Nanobody substitutions at the surface of a minor tail protein

The target was a minor tail protein, or possibly one domain of it, and the binder was a nanobody. The site was a stretch of strands and adjoining loops that offered exposed backbone, polar side chains and a hydrophobic patch.

Target sequence: MPFTNASREAGALAIAALGNFISLHTGDPGTTGANEATGGAPAYARKQTTWAGGAADGSVPGSQVTFDVPAGTYTHMGIWSAATGGTFLGGFALSSSTGALPGQQNVSLTPAIAIN

Starting nanobody sequence: EVQLLESGGGEVQPGGSLRLSCAASGFTFSGKAMSWYRQAPGKQREWVSTITISGGTSYAESVKGRFTISRDNAKNTLYLQMSSLRAEDTAVYYCATRDITLPVFTPSKIKDYWGQGTLVTVKP

In silico complex, binder last:
């Protein structure tokens, strides 16, 4: 464990400062933000979280966001610098997927940044 | 405690219409997507329709153009208007909501809530 909790927290906060737009993905976003949700009525859009500082535990939680998404299976989240376009900052597998959604649905996500 | 109570089922002739209602309590109705499912005798429960928080709708292919889902948030009530009914629409119809909350690094909570169902019988 080469870094202290305080150091890992500082790293997570630095990433949080780069952007707070959360995306939902049907597969691994890789390093480019691939497999982002699209379509639907209401149309899918990235949602802005508010990052909260907290205990120096290497993790920065964000406020819950709620998406409108079409049918599909959503497995990953992403973090971006902007609501559209922008810079992809990183992606994380969700602890469990939504499973196959048969139609348009609301999905809530409580994001976090962790440096391990 | 989440409670969902369906009503409006009954017998109807082919080509007829019925309107199902679902009274909801125990949660913020306007903050949840709401769904109808149905289960015919001897078959698995199948999705029929969903209406989202912002009013977006989607339908199973077998009911598109014949069924209309709607909600009245002031009355905490979900509706399903069924028209052009067919014998294959005979089923118990269930009101449902799904709580899909996905924390990134802790266990996710996906929980389904169901009503007791209302029987729709379309005569042969």
């Amino acid at each position: 464990m080469p870094f202290t909790n305080a150091s890992r927290e500082a790293g997570a906060l630095a990433i949080a400062a780069l952007g707070n737009f959360i995306s939902l993905h049907t597969g691994d976003p890789g390093t480019t933000g691939a497999n982002e949700a699209t379509g639907g009525a209401p149309a899918y859009a990235r949602k802005q979280t508010t990052w909260a500082g907290g205990a120096a535990d290497g993790s920065v939680p964000g406020s819950q966001v709620t998406f409108d998404v079409p049918a599909g299976t959503y497995t990953h989240m992403g973090i971006w610098s902007a609501a559209t376009g922008g810079t992809f900052l990183g992606g994380f597998a969700l602890s469990s997927s939504t499973g196959a959604l048969p139609g348009q649905q609301n999905v809530s996500l409580t994001p976090a940044i962790a440096i391990n | 405690e989440v409670q969902l109570l369906e009503s409006g089922g009954g017998e109807v002739q082919p080509g007829g219409s019925l309107r199902l209602s679902c009274a909801a309590s125990g949660f913020t109705f306007s903050g949840k997507a709401m769904s109808w499912y149905r289960q015919a005798p001897g078959k698995q429960r199948e999705w029929v329709s969903t209406i989202t928080i912002s009013g977006g709708t989607s339908y199973a292919e077998s009911v598109k153009g014949r069924f209309t889902i709607s909600r009245d948030n002031a009355k905490n009530t979900l509706y399903l208007q069924m028209s052009s009914l067919r014998a294959e629409d005979t089923a118990v119809y269930y009101c449902a909501t799904r709580d899909i909350t996905l924390p990134v690094f802790t266990p996710s909570k996906i929980k389904d809530y169901w009503g007791q169902g209302t029987l729709v019988t379309v005569k042969p």

Residues are numbered sequentially along each chain, without an antibody numbering scheme. Every structure and outcome here was computed, and none was measured in an experiment.

In the starting model, CDR3 paired its backbone with target S108 and T110, held the loop around target S95, and laid its V104 and F105 on a patch including target M77, F92, A112 and A114. Binder A33 in CDR1 and I53 in CDR2 met target N106, while binder W47 and S58 rested along the target loop from P102 to Q104. This design was the first lead.

Trial 1 made A33->S in CDR1, and computationally the variant bound unfavorably compared with the current lead. The alanine had rested against target N106, whereas the serine hydrogen-bonded to both its side chain and its backbone, and binder T52 also came against it. A hydroxyl must shed water to enter an interface, and the new bonds may not have repaid that cost in these surroundings.

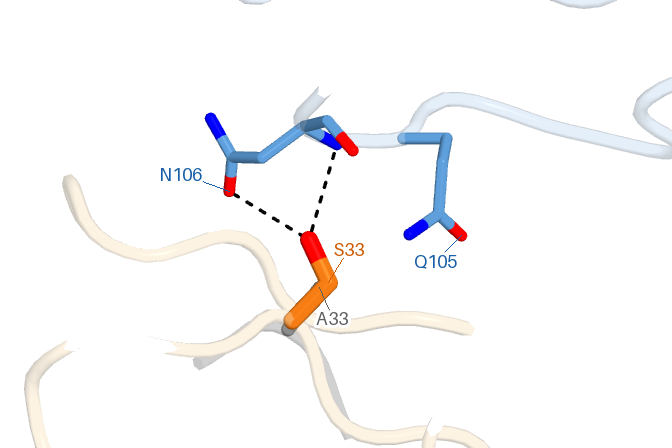
Binder A33->S beside target Q105 and N106, with the old side chain in gray, the new one in orange and target residues in blue. Each close-up shows one of several predicted models, with close polar atoms joined by dashes; the description keeps to bonds found in a majority of the models.

Trial 2 made A33->S/K111->Y, and versus the current lead this variant was predicted to be the weaker binder. The serine again exchanged packing for hydrogen bonds with target N106. Neither lysine nor tyrosine at CDR3 position 111 kept a lasting contact with the target, and binder S58 lost its packing against target Q104. The tyrosine did not rescue the serine variant.

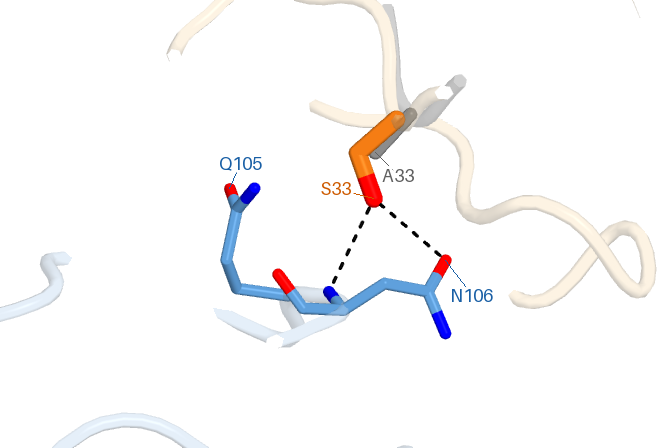
Binder A33->S with target Q105 and N106.

Trial 3 made S108->H/I110->T in CDR3, a step backward from the current lead in modelled binding. Binder S108 had hydrogen-bonded to target S95 and S96, and I110 had leaned on target T98; neither replacement held a steady contact. Binder L102 reached target T98 but lost its backbone bond to target T110. Releasing the target loop was a plausible cause, though the two substitutions were not separated.

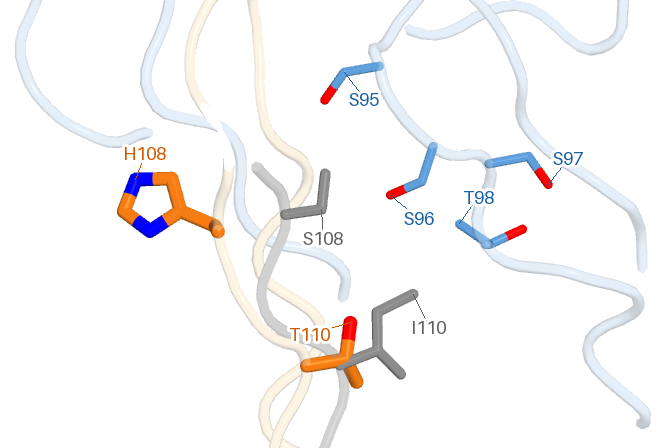
Binder S108->H/I110->T beside target S95, S96, S97 and T98.

Trial 4 made G56->M in CDR2, and the binder bearing it was predicted to engage the target far less tightly than the current lead. The glycine had only grazed target A41 and P42, and with methionine the nanobody could not be placed reliably. There may have been no room for a long side chain, or the turn may have needed a backbone shape that glycine adopts easily.

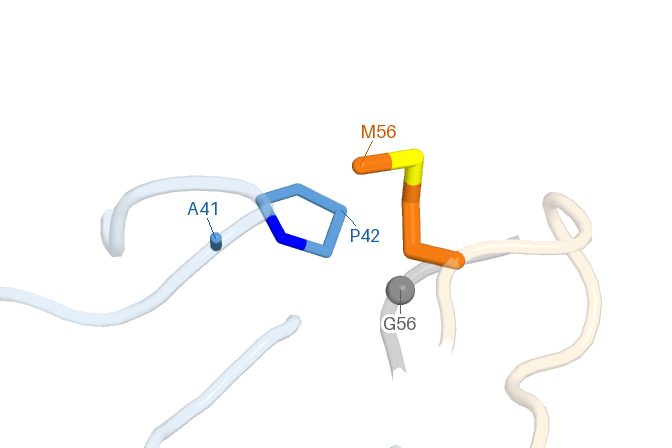
Binder G56->M near target A41 and P42.

Trial 5 made I53->N in CDR2, and predicted recognition of the target was essentially intact. Asparagine kept the isoleucine's packing and backbone hydrogen bond to target N106 and added a side-chain bond, as one amide readily does with another. Binder A33 gained a backbone bond to target N106, and binder T52 gained packing and a hydrogen bond with target D68. The richer network brought no clear advantage, so the starting design remained the lead.

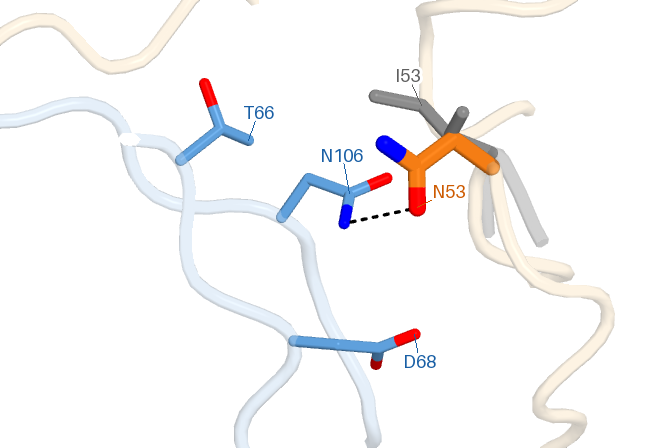
Binder I53->N with target T66, D68 and N106.

Trial 6 made T52->H/G56->W in CDR2, and computationally this binder compared very unfavorably with the current lead. Binder T52 had lain against target Q104 and Q105, with G56 close to target A41 and P42. The variant gave no dependable binding arrangement. Both substitutions added bulky rings, and the loss of glycine echoed trial 4, but the histidine's share could not be judged.

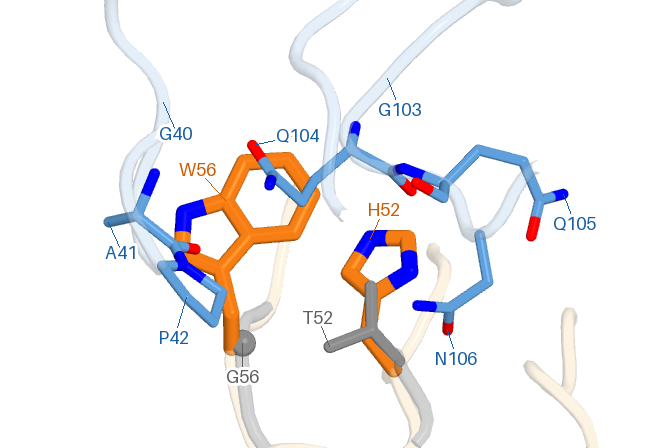
Binder T52->H/G56->W, overlaid on the earlier design's pose, with target G40 to P42 and G103 to N106.

Trial 7 made A33->N/P107->L, and versus the current lead the variant was expected to be much the weaker binder. Binder A33 had sat against target N106, while P107 in CDR3 had only brushed target S95. No trustworthy complex emerged from which to read new contacts. Asparagine could have crowded target N106, and removing proline could have loosened CDR3.

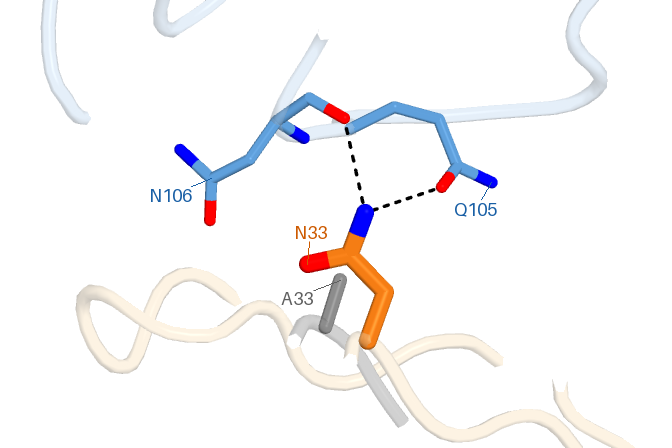
Binder A33->N beside target Q105 and N106.

Trial 8 made L102->N/I110->Y in CDR3, which in predicted binding was a step back from the current lead. Binder N102 kept the backbone bonds to target S108 and T110 but lay against target L94 and L109 instead of V107. The tyrosine traded packing on target T98 for a hydrogen bond to the backbone of target S96. An amide among leucines seemed a poor match, although losing the isoleucine contact could also have mattered.

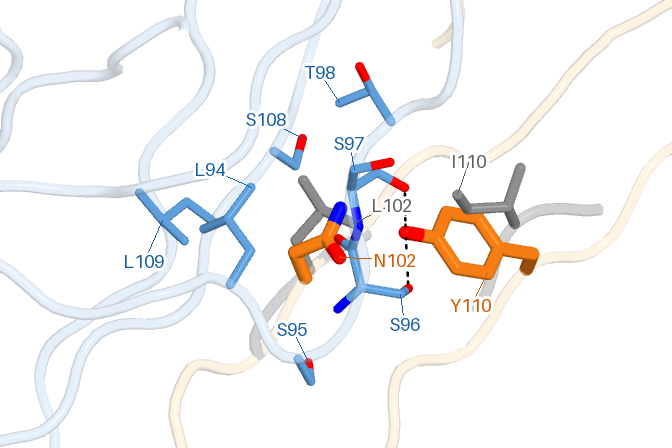
Binder L102->N/I110->Y with target L94 to T98, S108 and L109.

Trial 9 made R98->N/T101->L in CDR3, and modelled recognition of the target was poorer. Binder position 98 touched the target only lightly with either residue, while the leucine turned a glancing contact into packing against target Q64, S108 and L109. Some contacts appeared elsewhere, but binder L102 lost its backbone bond to target T110, binder V104 left target F92, and binder S108 lost its backbone bond to target S95. The local gain may have come at the expense of the whole loop's fit.

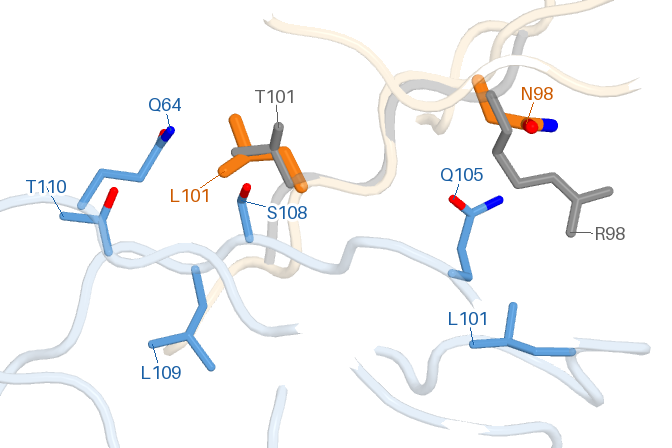
Binder R98->N/T101->L with target Q64, L101, Q105 and S108 to T110.

Trial 10 made K32->Y in CDR1, and the resulting binder was predicted to engage the target about as tightly as the current lead. Neither side chain made a persistent target contact, which probably explained the tolerance. The only addition was binder T101 settling against target S108, and the substitution was not kept from this trial.

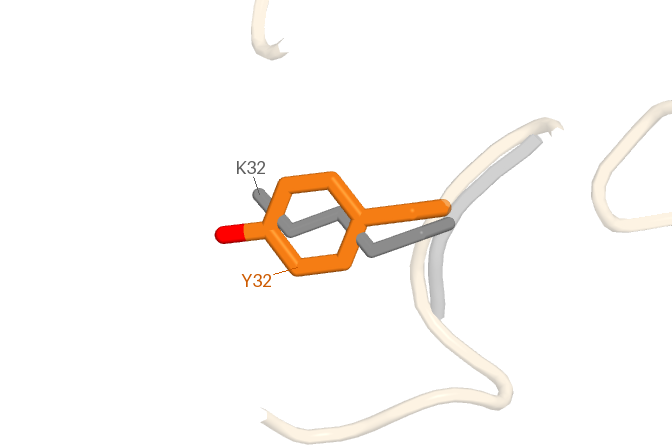
Binder K32->Y, with no target residue close enough to be drawn.

Trial 11 made A33->S/I53->N, and computationally the variant bound favorably compared with the current lead. Where two nonpolar side chains had flanked target N106, both new residues hydrogen-bonded to it through side chain and backbone while still packing against it. Binder T52 also engaged target D68 and N106. Since serine alone had been worse and asparagine alone neutral, the pair appeared to cooperate, perhaps by satisfying the target amide more completely. This variant became the current lead.

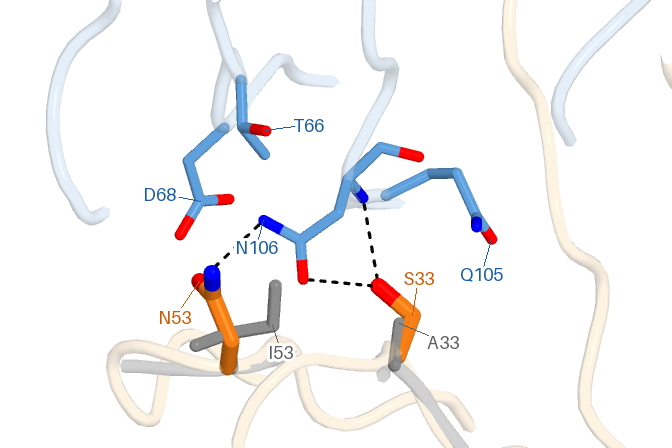
Binder A33->S/I53->N with target T66, D68, Q105 and N106.

Trial 12 made K32->Y/S33->A, and versus the current lead the variant was predicted to be about an equally good binder. Binder position 32 only skimmed target N106 before and after. Alanine gave up the hydroxyl's bonds to that residue but retained packing and a bond from its own backbone. The serine thus seemed dispensable with binder Y32 and N53 present, for reasons the contacts did not reveal. The lead kept K32 and S33.

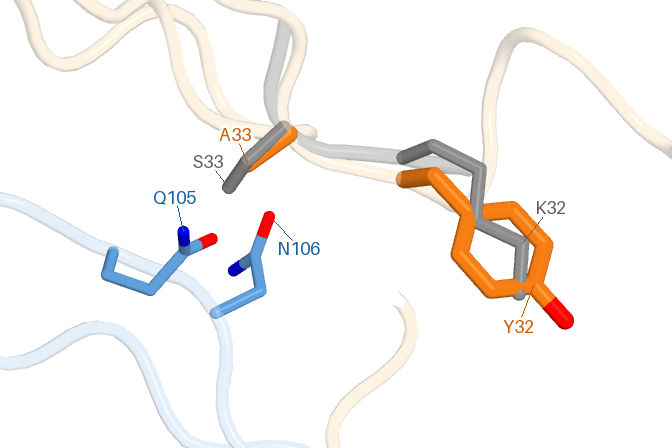
Binder K32->Y/S33->A beside target Q105 and N106.

Trial 13 made I100->V/T101->D in CDR3, a setback in computed binding relative to the current lead. The shorter valine preserved backbone pairing with target S108 but lost the isoleucine's packing against target Q105 and V107. Aspartate replaced a marginal contact with a hydrogen bond to target Q64, and binder L102 shifted from target V107 to T98. Uncovering target V107, or bringing a charge to the interface, may have outweighed the new bond.

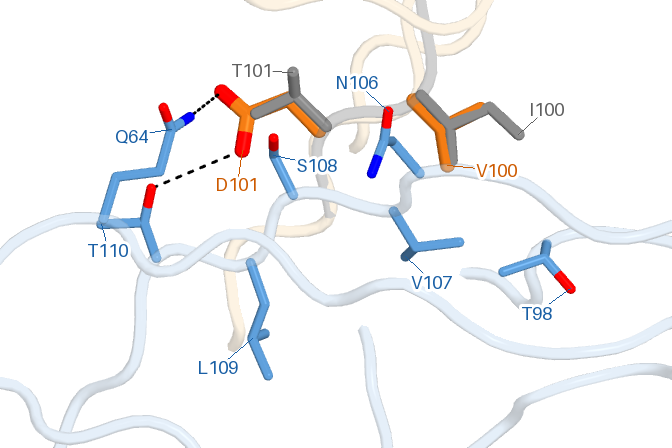
Binder I100->V/T101->D with target Q64, T98 and N106 to T110.

Trial 14 made K32->Y/T106->G, and the binder bearing both was predicted to engage the target more tightly than the current lead. The tyrosine, like the lysine, only grazed target N106, and the CDR3 glycine kept the threonine's backbone bond to target S95. Nearby, binder P103 gained backbone pairing with target S95, binder L102 moved from target V107 to T98, and binder F105 left target F92. Glycine may have let the loop settle differently, which would fit the earlier neutrality of K32->Y, but it was never tried alone. Both substitutions were carried forward.

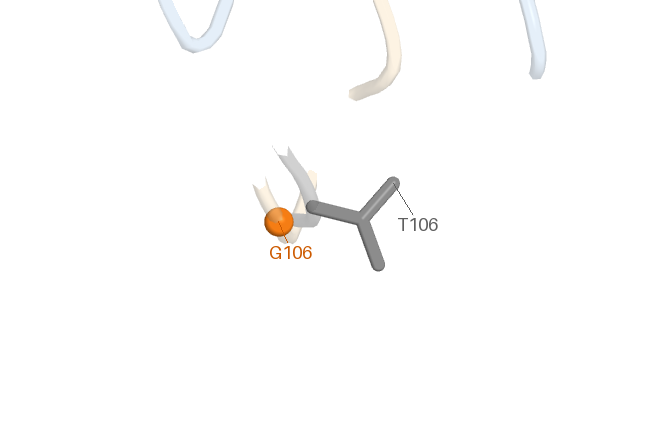
Binder T106->G, with no target residue near enough to be drawn.

Trial 15 made P103->F in CDR3, and predicted recognition of the target was better. Phenylalanine retained the backbone bonds to target S95 and added packing against target T110. Binder L102 regained target V107, although binder V104 lost its backbone bond to target T110 and its contact with target P111. The broad ring probably helped by covering the threonine's partly nonpolar surface, and release of the proline constraint may have contributed. This variant became the current lead.

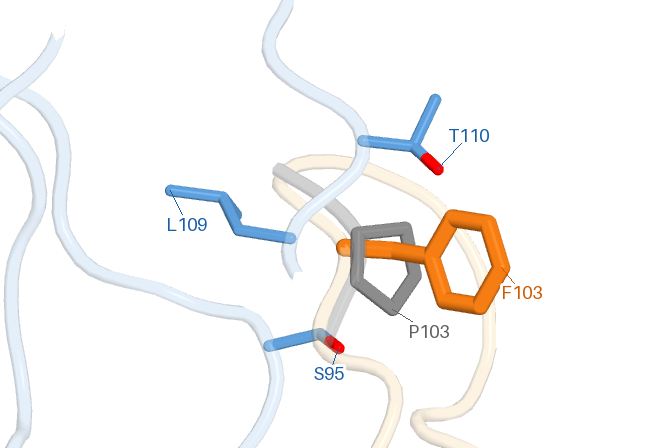
Binder P103->F with target S95, L109 and T110.

Trial 16 made T50->Q/L102->T, and computationally the variant bound far less favorably than the current lead. Binder T50 in CDR2 had lain just within reach of target Q104 and Q105, whereas L102 in CDR3 had nestled among target L94, T98, V107 and L109. The variant had no reliable placement. A small polar threonine would fill that largely hydrophobic space poorly, but the longer glutamine might also have crowded the interface.

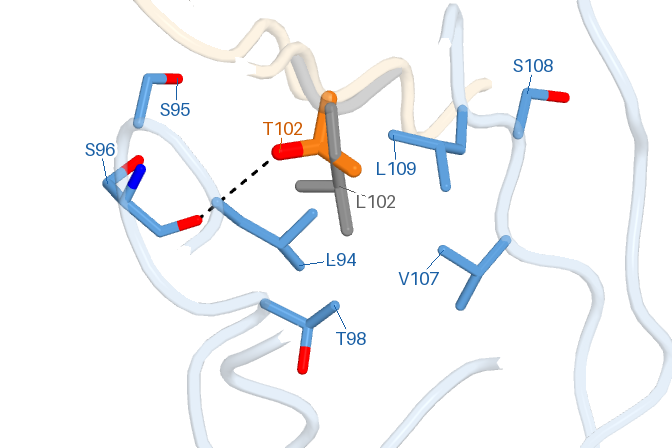
Binder L102->T with target L94 to S96, T98 and V107 to L109.

Trial 17 made S58->N/F103->S, and versus the current lead this was predicted to be a far weaker binder. In CDR2, asparagine kept the hydrogen bond to the backbone of target Q104 but no longer packed against that residue, and framework W47 lost contact with target G103. In CDR3, serine kept the backbone bonds to target S95 but gave up the ring's contact with target T110. With the hydrogen bonds preserved, lost packing at either or both positions was the likelier explanation.

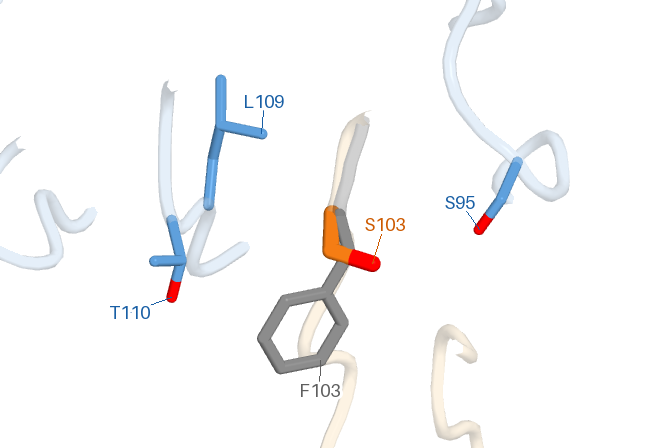
Binder F103->S with target S95, L109 and T110.

Trial 18 made N53->Y in CDR2, a large step backward from the current lead in predicted binding. Tyrosine reached target T66 and kept the packing and backbone bond with target N106, but the side-chain hydrogen bond disappeared. Binder S33 also lost the bond from its backbone to target N106, and binder T52 and I100 lost packing against target D68 and V107, respectively. Because isoleucine had been tolerated here in the starting design, the ring's bulk probably mattered alongside the missing amide.

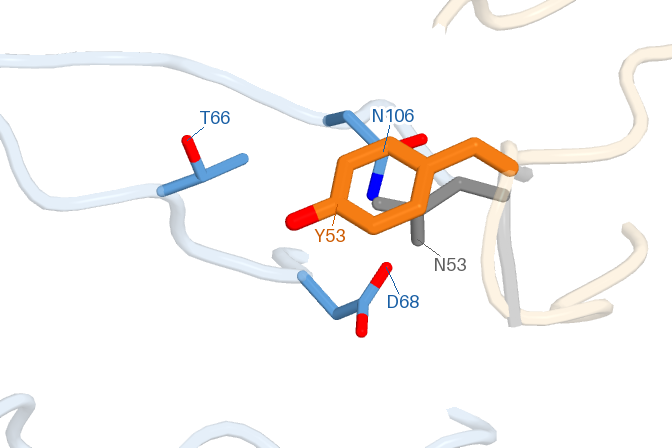
Binder N53->Y with target T66, D68 and N106.

The best design overall was the lead from trial 15, carrying K32->Y/A33->S/I53->N/P103->F/T106->G. It was predicted to bind far better than the starting nanobody, and its interface was modelled with confidence.

Final nanobody sequence: EVQLLESGGGEVQPGGSLRLSCAASGFTFSGYSMSWYRQAPGKQREWVSTITNSGGTSYAESVKGRFTISRDNAKNTLYLQMSSLRAEDTAVYYCATRDITLFVFGPSKIKDYWGQGTLVTVKP

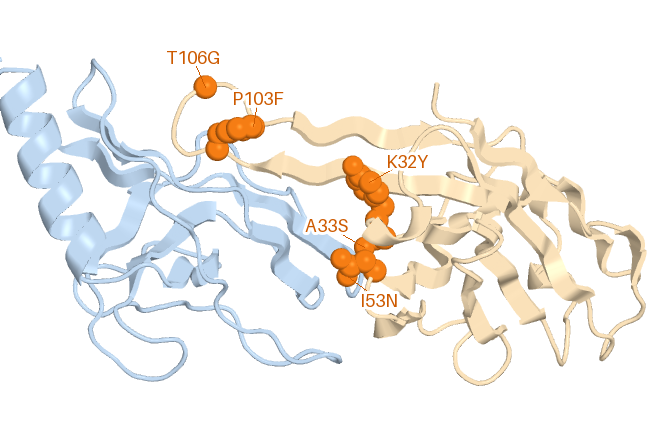
The whole final complex, with the target in pale blue, the binder in pale orange and side chains that differ from the start as orange spheres.

For this target, the predictions favored a CDR3 that paired its backbone with target S108, T110 and S95 and covered the surrounding surface with hydrophobic side chains. Binder I100 and L102 supplied sizeable aliphatic groups around target V107, binder F103 put an aromatic ring on target T110, and binder V104 and F105 covered target M77, F92, A112 and A114. A small hydroxyl at binder position 108 and an aliphatic group at 110 held the target loop from S95 to T98. Glycine at binder position 106 was favored in combination with tyrosine at 32.

Around target N106, the predictions favored compact polar residues, with binder S33 and N53 introduced together, although alanine at 33 served comparably alongside Y32. Binder T52 and S54 offered hydroxyls to target D68, and binder W47 and S58 supported the target loop from P102 to Q104. The predictions argued most directly against replacing binder G56 with a large residue or putting tyrosine at 53. On the less certain evidence of paired substitutions, they also disfavored shortening binder I100, placing polar residues at 102 or 103, and replacing S108 or I110. Added hydrogen bonds did not improve predicted binding when the substituted positions gave up their existing packing in exchange.